A binder at this site must cover exposed greasy side chains without stranding the charged groups and backbone carbonyls among them, since any polar group stripped of water needs a new partner. The surface belongs to a DUF3846 domain-containing protein from Lachnospiraceae, and the binder is a nanobody. All structures and changes in binding described here are computed, and none has been checked by experiment.

Target sequence: MVKTIKITTGNQISIVELLDWSLKEKAKAIGAEYLEVVRTKRMYDFFGDMVVMLIDDSGFAENKPVNPVASYFYGVDEHGGIIAGDILLGMERSPYNFPLKHPEAVKRLLMERFPSLWEV

Starting nanobody: QVQLQESGGGLEQPGGSLRLSCATSGVTSGVFAIGWYRQAPGKQRELVATFVNKIKINYADFVEGRFTISRDNAKNTVYLQMNGLRPEDTAVYYCHASAIDLDQIINVQYWGQGTQVTVSS

In silico complex, binder last:
């Protein structure tokens, strides 16, 4: 069992448990077939190094709902692009990615920095 | 805040043309989609045409190639060219934008006041 953070298109944040960190289990957690790893300057500035979003690489093409938190970290105000669908947070040391080392601390950071954002 | 102001509606005969304009102003940096919806009396508001992600254009099936969405970034204006008008195109046409509010990090919707299009036989 491994733990990480899932952020939904409805601004719900949760710590999720996956059977393992396989592509299958990560993709299943967000309803995707294929994943893409996204890291941006905004994410680096907010989290420090190594934190990435794992997204549905087909979410936009499949008309999934926009993910406001993911789109903010993606930089929608800079380039107009959005992230669609639910996402996972993880760690990356290229070319490999890993679950969050401290998902409770990352969740607390997000909730403290955005106290009015999250849906229960 | 995004502000949307429509113009260009009016009365037209079947087969005629109209060009709708939507002037945008305010804080537009989080806007990721902009386009047109319409609402006929007694019906639900429905998508007509939209730009998404600055590159994808979606048209509703009923447009059937008769309408063209375009934009002039220098004028902050989005257009809907409506050709081959039919009586069933009679509706209030609304400019609509979707944005990520950068302070609250939510998807917000902005609507113009609407412009009436009437196609009479």
């Amino acid at each position: 069992m491994v733990k990480t953070i899932k952020i939904t298109t409805g601004n719900q944040i949760s710590i999720v448990e996956l059977l393992d960190w396989s592509l299958k289990e990560k993709a299943k957690a967000i309803g995707a077939e294929y994943l893409e790893v996204v890291r941006t300057k905004r994410m680096y500035d907010f989290f420090g190094d190594m934190v990435v979003m794992l997204i549905d690489d087909s979410g936009f093409a499949e008309n999934k709902p926009v993910n406001p938190v993911a789109s903010y970290f993606y930089g929608v105000d800079e380039h107009g692009g959005i992230i669609a669908g639910d996402i996972l947070l993880g760690m990356e040391r290229s070319p490999y990615n890993f679950p969050l080392k401290h998902p409770e601390a990352v969740k607390r950071l997000l909730m403290e920095r955005f106290p009015s954002l999250w849906e229960v | 805040q995004v502000q949307l102001q429509e113009s260009g509606g009016g009365l037209e005969q079947p087969g005629g043309s109209l060009r709708l304009s939507c002037a945008t102003s305010g804080v537009t940096s989080g806007v990721f989609a902009i386009g047109w919806y319409r609402q006929a009396p007694g019906k639900q508001r429905e998508l007509v045409a939209t730009f998404v992600n600055k590159i994808k254009i979606n048209y509703a099936d009923f447009v059937e190639g008769r309408f063209t969405i375009s934009r002039d970034n220098a004028k902050n204006t989005v257009y809907l060219q409506m050709n081959g008008l039919r009586p069933e195109d009679t509706a209030v046409y609304y400019c609509h934008a979707s944005a990520i509010d950068l302070d609250q990090i939510i998807n917000v919707q902005y609507w113009g006041q609407g412009t009436q299009v009437t196609v009479s036989s």

Residues are numbered sequentially along each chain, without an antibody scheme. Initially, the binder's CDR1 lies against target Val66, Asp77 and Ile82, its CDR2 covers target Phe60, and its CDR3 reaches a patch around target Pro68, Tyr72 and Phe114. Every replacement is in the nanobody, and each trial is compared with the parent sequence, the best design up to that point.

The first trial, Ser29Tyr + Asn107Tyr, is predicted to be neutral. In CDR1, Tyr29 only grazes target Asp77, against which serine rests, while in CDR3 Tyr107 meets target Val66 as asparagine does. Binder Lys54 gains contact with target His79, but the rings themselves find little new surface. The parent sequence stays.

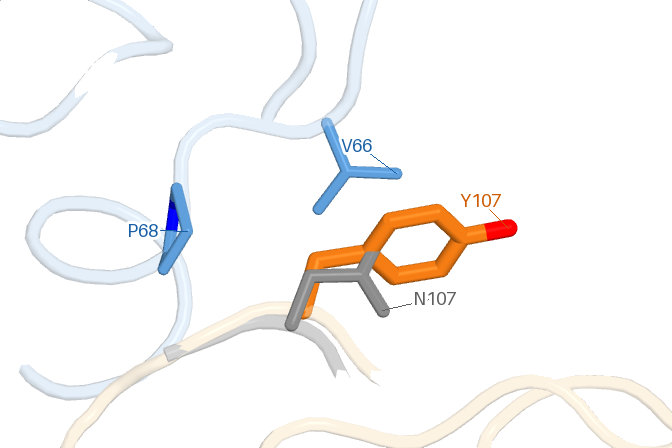
Asn107Tyr beside target Val66 and Pro68, with the old side chain gray, the new one orange and target residues blue. Each close-up shows one of several predicted models, with close polar atoms joined by dashes; some don't hold up in repeat predictions, and the text doesn't count them.

Ile106Met + Asn107Thr, both in CDR3, is likewise predicted to be neutral. Position 106 is peripheral with either side chain, and Thr107 has only a glancing hold on target Val66, where asparagine sits closer. Neither replacement is kept.

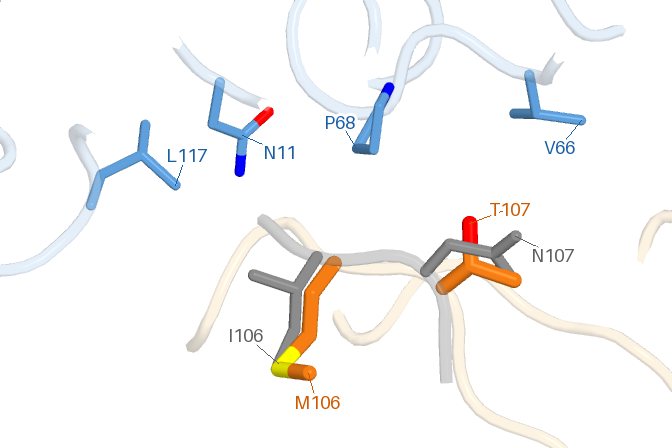
Asn107Thr and Ile106Met with target Asn11, Val66, Pro68 and Leu117.

Ser29Glu + Phe32Tyr is predicted to be beneficial. Both CDR1 positions keep their partners: target Asp77 for residue 29, and target Val66 and Ile82 for residue 32. Binder Lys54 gains contact with target His79 and Gly80, while binder Asn107 slips from target Val66. Tyrosine preserves the ring that suits this aliphatic surface, but the contacts do not clearly explain the gain. Both replacements enter the parent sequence.

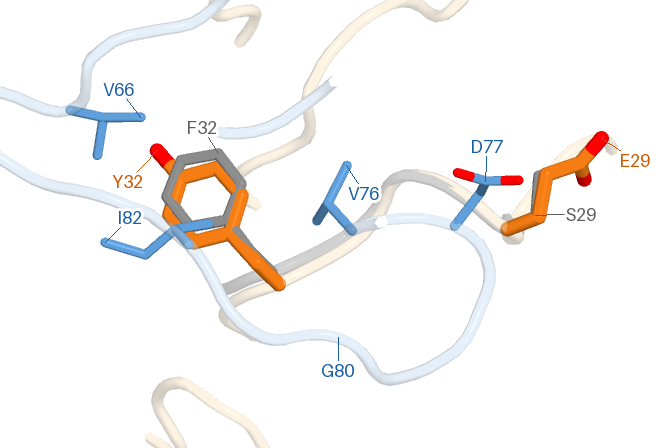
Phe32Tyr and Ser29Glu with target Val66, Val76, Asp77, Gly80 and Ile82.

For Asn53Ser + Asn107Ile, the prediction is beneficial. Ser53 in CDR2 keeps asparagine's contact with target Phe60 and its hydrogen bond to the Ile82 backbone, and trades contact with target Gly81 for a bond to the Gly80 backbone. Ile107 settles against target Val66 and Pro68, which asparagine only brushes. Binder Lys54 loses its new contacts, but binder Lys56 now bonds to the backbone of target Phe60 and Ala61. The smaller serine may let CDR2 seat better, and isoleucine matches its nonpolar neighbours; either could contribute. Both are carried forward.

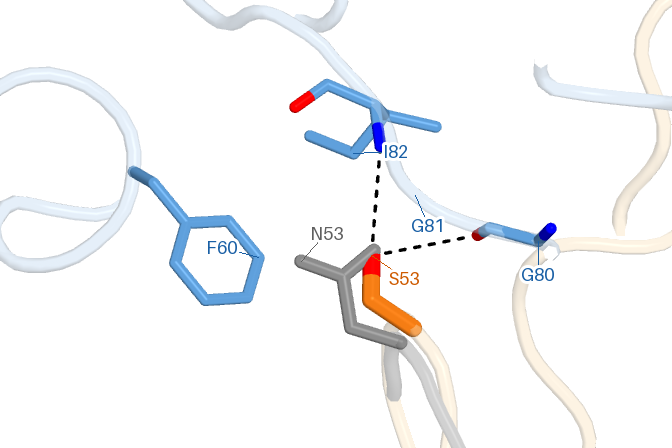
Asn53Ser with target Phe60, Gly80, Gly81 and Ile82.

Gly30Ser, made alone, is predicted to be beneficial. Both residues lie at the fringe of target Val76 and Asp77, so the contacts offer no explanation. Serine allows fewer backbone conformations than glycine and might steady CDR1. It joins the parent sequence.

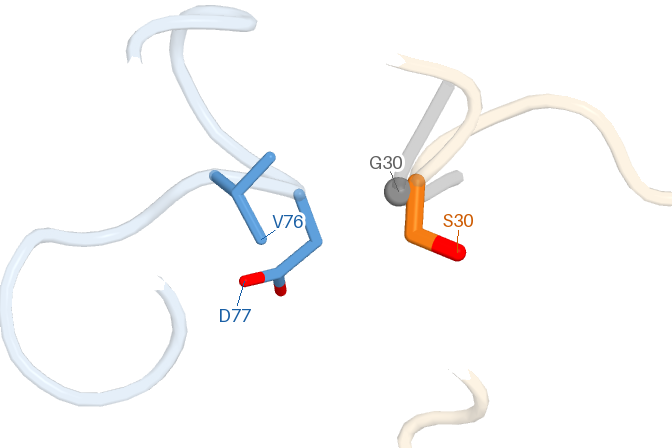
Gly30Ser near target Val76 and Asp77.

Ser53Gly + Gln104Pro is predicted to be strongly deleterious. Gly53 loses serine's contact with target Phe60 and the hydrogen bond to the Gly80 backbone. In CDR3, Pro104 loses the backbone bond that glutamine makes to target Ser116 and finds no lasting contact. Glycine has no hydroxyl and proline no amide hydrogen, so either may be costly. The pair is dropped.

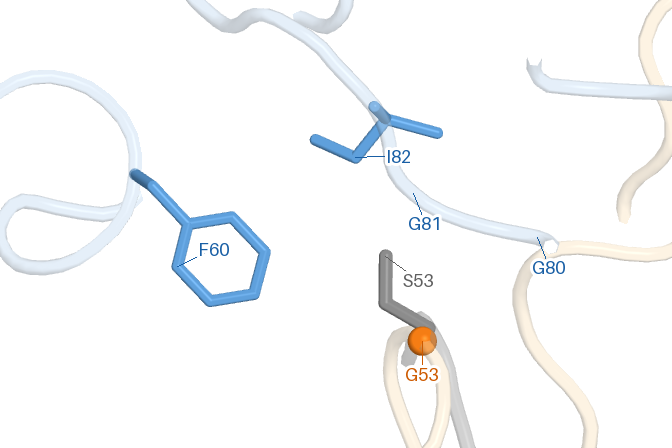
Ser53Gly with target Phe60, Gly80, Gly81 and Ile82.

A strongly deleterious effect is also predicted for Tyr32Phe + Lys56Thr. Phe32 still lies against target Val66 and Ile82. Thr56 still meets target Phe60, but lysine's hydrogen bonds to target Asn63 and the backbone of Phe60 and Ala61 vanish. Threonine is probably too short to reach those acceptors, although the loss of the tyrosine hydroxyl may share the blame. The parent sequence is retained.

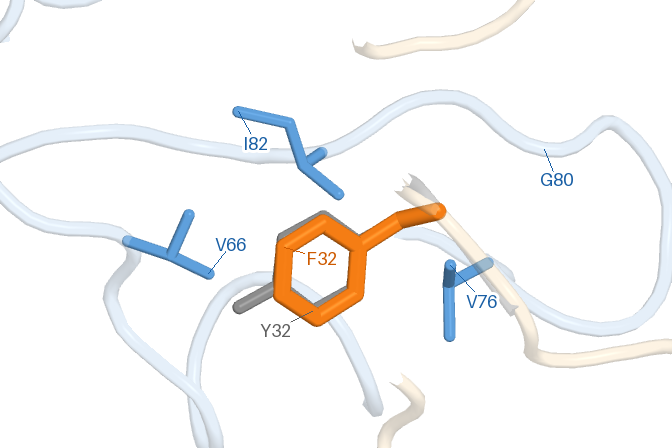
Tyr32Phe with target Val66, Val76, Gly80 and Ile82.

Glu29Ser, a return to the starting residue, is predicted to be deleterious. Serine keeps the contact with target Asp77 and even adds a hydrogen bond to its backbone. Glutamate is thus preferred despite its acidic neighbour, for reasons the contacts do not reveal, and it stays. An extra hydrogen bond need not improve a design.

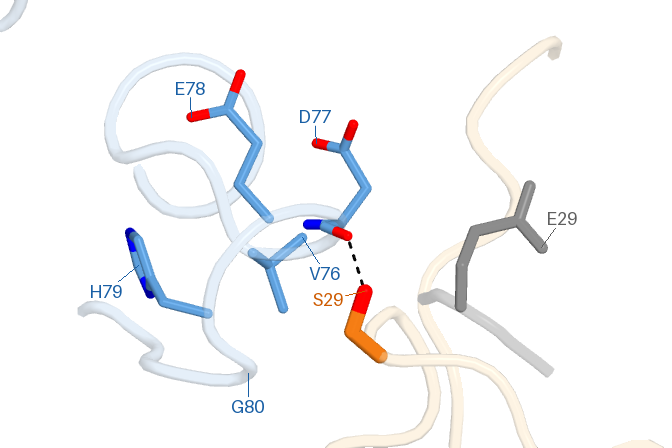
Glu29Ser beside target Val76, Asp77, Glu78, His79 and Gly80.

Tyr32Phe + Ile106Thr is predicted to be deleterious and is not kept. Phe32 has the same target partners as tyrosine, Val66 and Ile82, and Thr106 remains marginal, losing only a faint contact with target Ser116. Both trials that remove the hydroxyl at 32 fare worse, which suggests that it matters, but neither tests it alone.

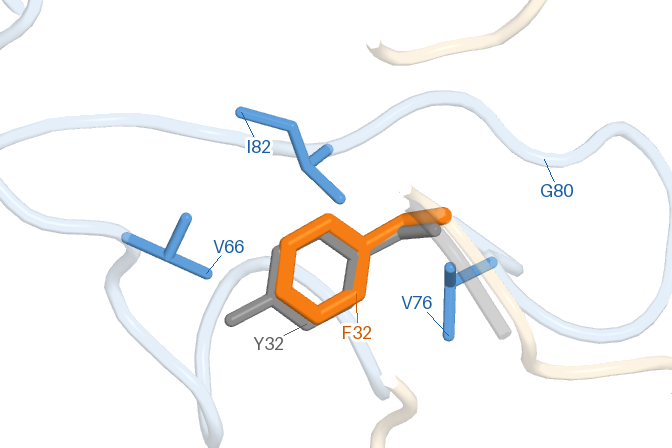
Tyr32Phe among target Val66, Val76, Gly80 and Ile82.

With Val52Leu + Ile100Glu, the predicted effect is strongly deleterious. Leu52 in CDR2 reaches target Ile82 as well as Phe60, and Glu100 in CDR3 reaches target Pro68 as well as Val76, while binder Ile107 loses its hold on target Val66. A carboxylate against nonpolar side chains sheds water without compensation, a likely cause, though leucine is not cleared. Both are discarded.

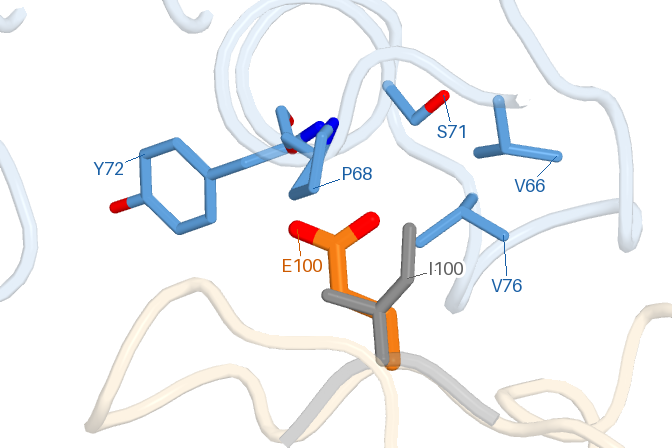
Ile100Glu with target Val66, Pro68, Ser71, Tyr72 and Val76.

Val52Ile + Ile105Pro is predicted to be beneficial. Ile52 covers target Phe60 as valine does. Pro105 retains the backbone hydrogen bond to target Asn11 and the contacts with target Pro68, Val69, Tyr72 and Phe114, and also reaches target Leu117. Nearby, binder Leu102 gains contact with target Tyr72, and binder Gln104 with target Phe114. Proline may hold CDR3 in a shape that fits this hydrophobic patch, though its share cannot be separated from that of Ile52. The parent sequence takes both.

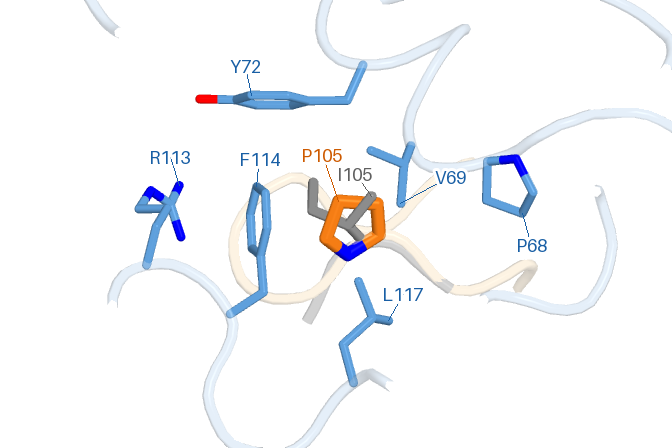
Ile105Pro with target Pro68, Val69, Tyr72, Arg113, Phe114 and Leu117.

Leu102Tyr + Pro105Leu is predicted to be strongly deleterious. Tyr102 keeps target Tyr72 but loses Asp77, and Leu105 loses target Pro68 and Leu117. Binder Gln104 regains its backbone bond to target Ser116, yet binder Ser30, Ser53 and Ile100 lose their links to target Asp77, Gly80 and Val76, respectively. Losses across all three loops suggest that the bulkier pair shifts the whole nanobody. Neither is adopted.

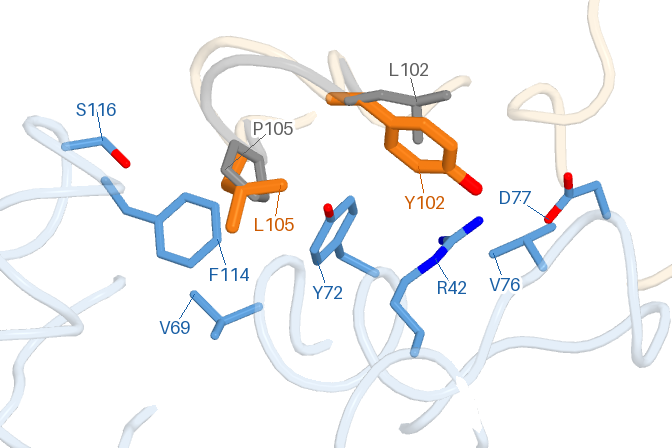
Pro105Leu and Leu102Tyr with target Arg42, Val69, Tyr72, Val76, Asp77, Phe114 and Ser116.

The prediction for Ile107Val is neutral. One methylene shorter, valine only skims target Val66 and Pro68, so a snug fit here appears dispensable. That agrees with the earlier neutral pairs carrying tyrosine or threonine at this position. Isoleucine remains.

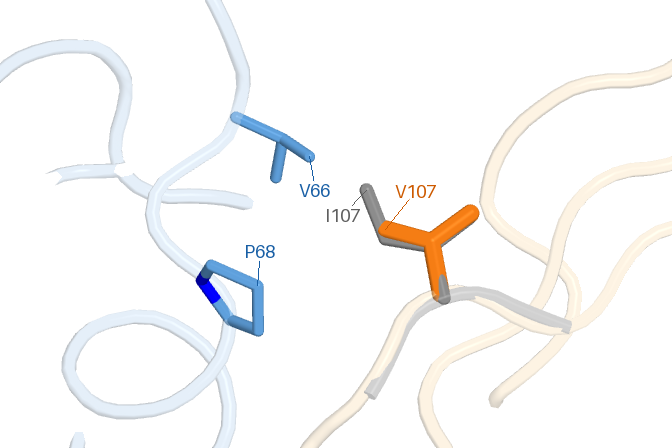
Ile107Val beside target Val66 and Pro68.

Tyr32Arg + Leu102Ser is predicted to be strongly deleterious. The complex cannot be modelled reliably, so the new contacts are unknown. The replacements remove the ring from target Val66 and Ile82 and the leucine from target Tyr72 and Asp77, plausibly weakening the nonpolar hold of CDR1 and CDR3 together. The parent sequence stands.

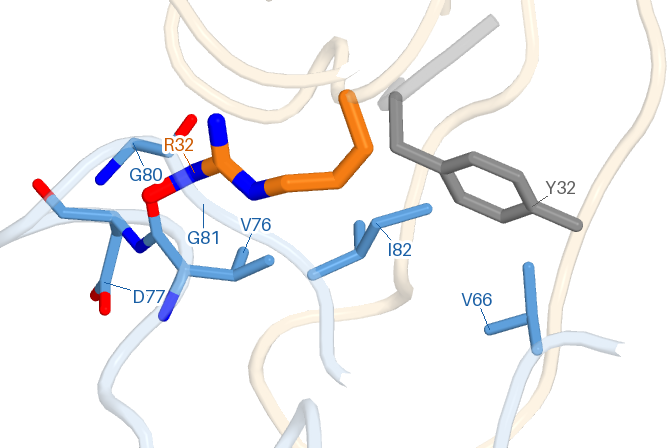
Tyr32Arg with target Val66, Val76, Asp77, Gly80, Gly81 and Ile82.

Ser53Arg + Lys56Met is predicted to be strongly deleterious and is set aside. Arg53 loses contact with target Phe60 and serine's bonds to the backbone of target Gly80 and Ile82, probably because it is too large for the space. Met56 still lies against target Phe60 but has no amino group to bond to that residue's backbone, to Ala61 or to Asn63. Binder Leu102 also leaves target Tyr72.

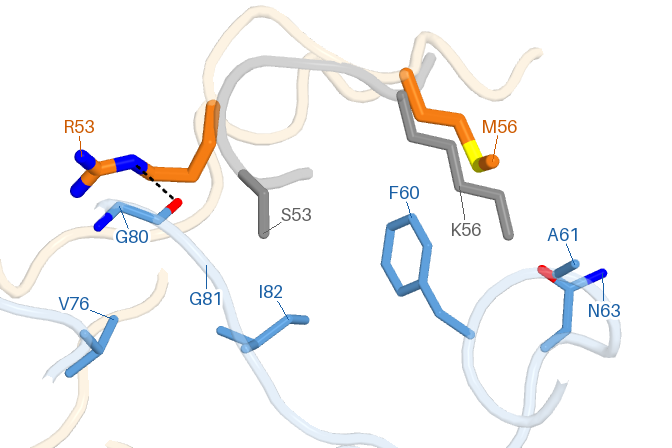
Ser53Arg and Lys56Met with target Phe60, Ala61, Asn63, Val76, Gly80, Gly81 and Ile82.

The best design overall carries Ser29Glu + Gly30Ser + Phe32Tyr + Val52Ile + Asn53Ser + Ile105Pro + Asn107Ile. It is predicted to bind far better than the starting nanobody, and its interface is modelled with confidence.

Final nanobody: QVQLQESGGGLEQPGGSLRLSCATSGVTESVYAIGWYRQAPGKQRELVATFISKIKINYADFVEGRFTISRDNAKNTVYLQMNGLRPEDTAVYYCHASAIDLDQPIIVQYWGQGTQVTVSS

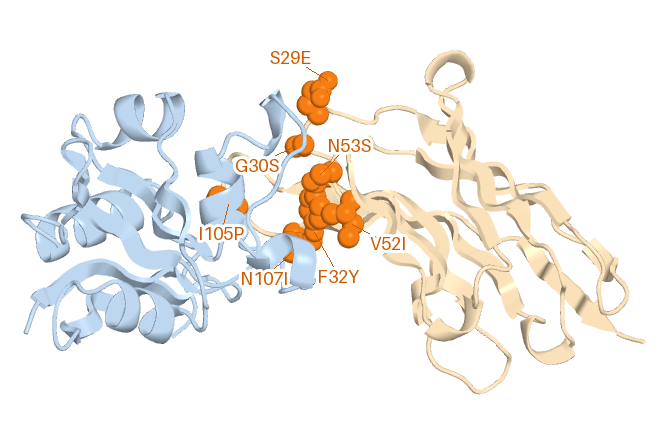
The whole final complex, with the target pale blue, the binder pale orange and side chains that differ from the start as orange spheres.

Against this target, the predictions favor nonpolar cover flanked by well-placed hydrogen-bond donors. In CDR1, they favor glutamate at 29 and serine at 30 beside target Asp77, and an aromatic ring at 32, probably tyrosine, over target Val66 and Ile82. In CDR2, they favor a branched aliphatic residue at 52 on target Phe60, a small donor such as serine at 53 for the backbone of target Gly80 and Ile82, and lysine at 56 to reach target Phe60, Ala61 and Asn63. In CDR3, they favor isoleucine at 100 and leucine at 102 along target Pro68, Tyr72 and Val76, and proline at 105 in the patch that extends to target Phe114 and Leu117. Position 107 is more forgiving, accepting isoleucine or valine.

The predictions disfavor serine at 29. The other warnings come from paired replacements and are less certain individually: avoid charge at 32 or 100, glycine or arginine at 53, losing the amino group at 56, tyrosine or serine at 102, proline at 104 and leucine at 105.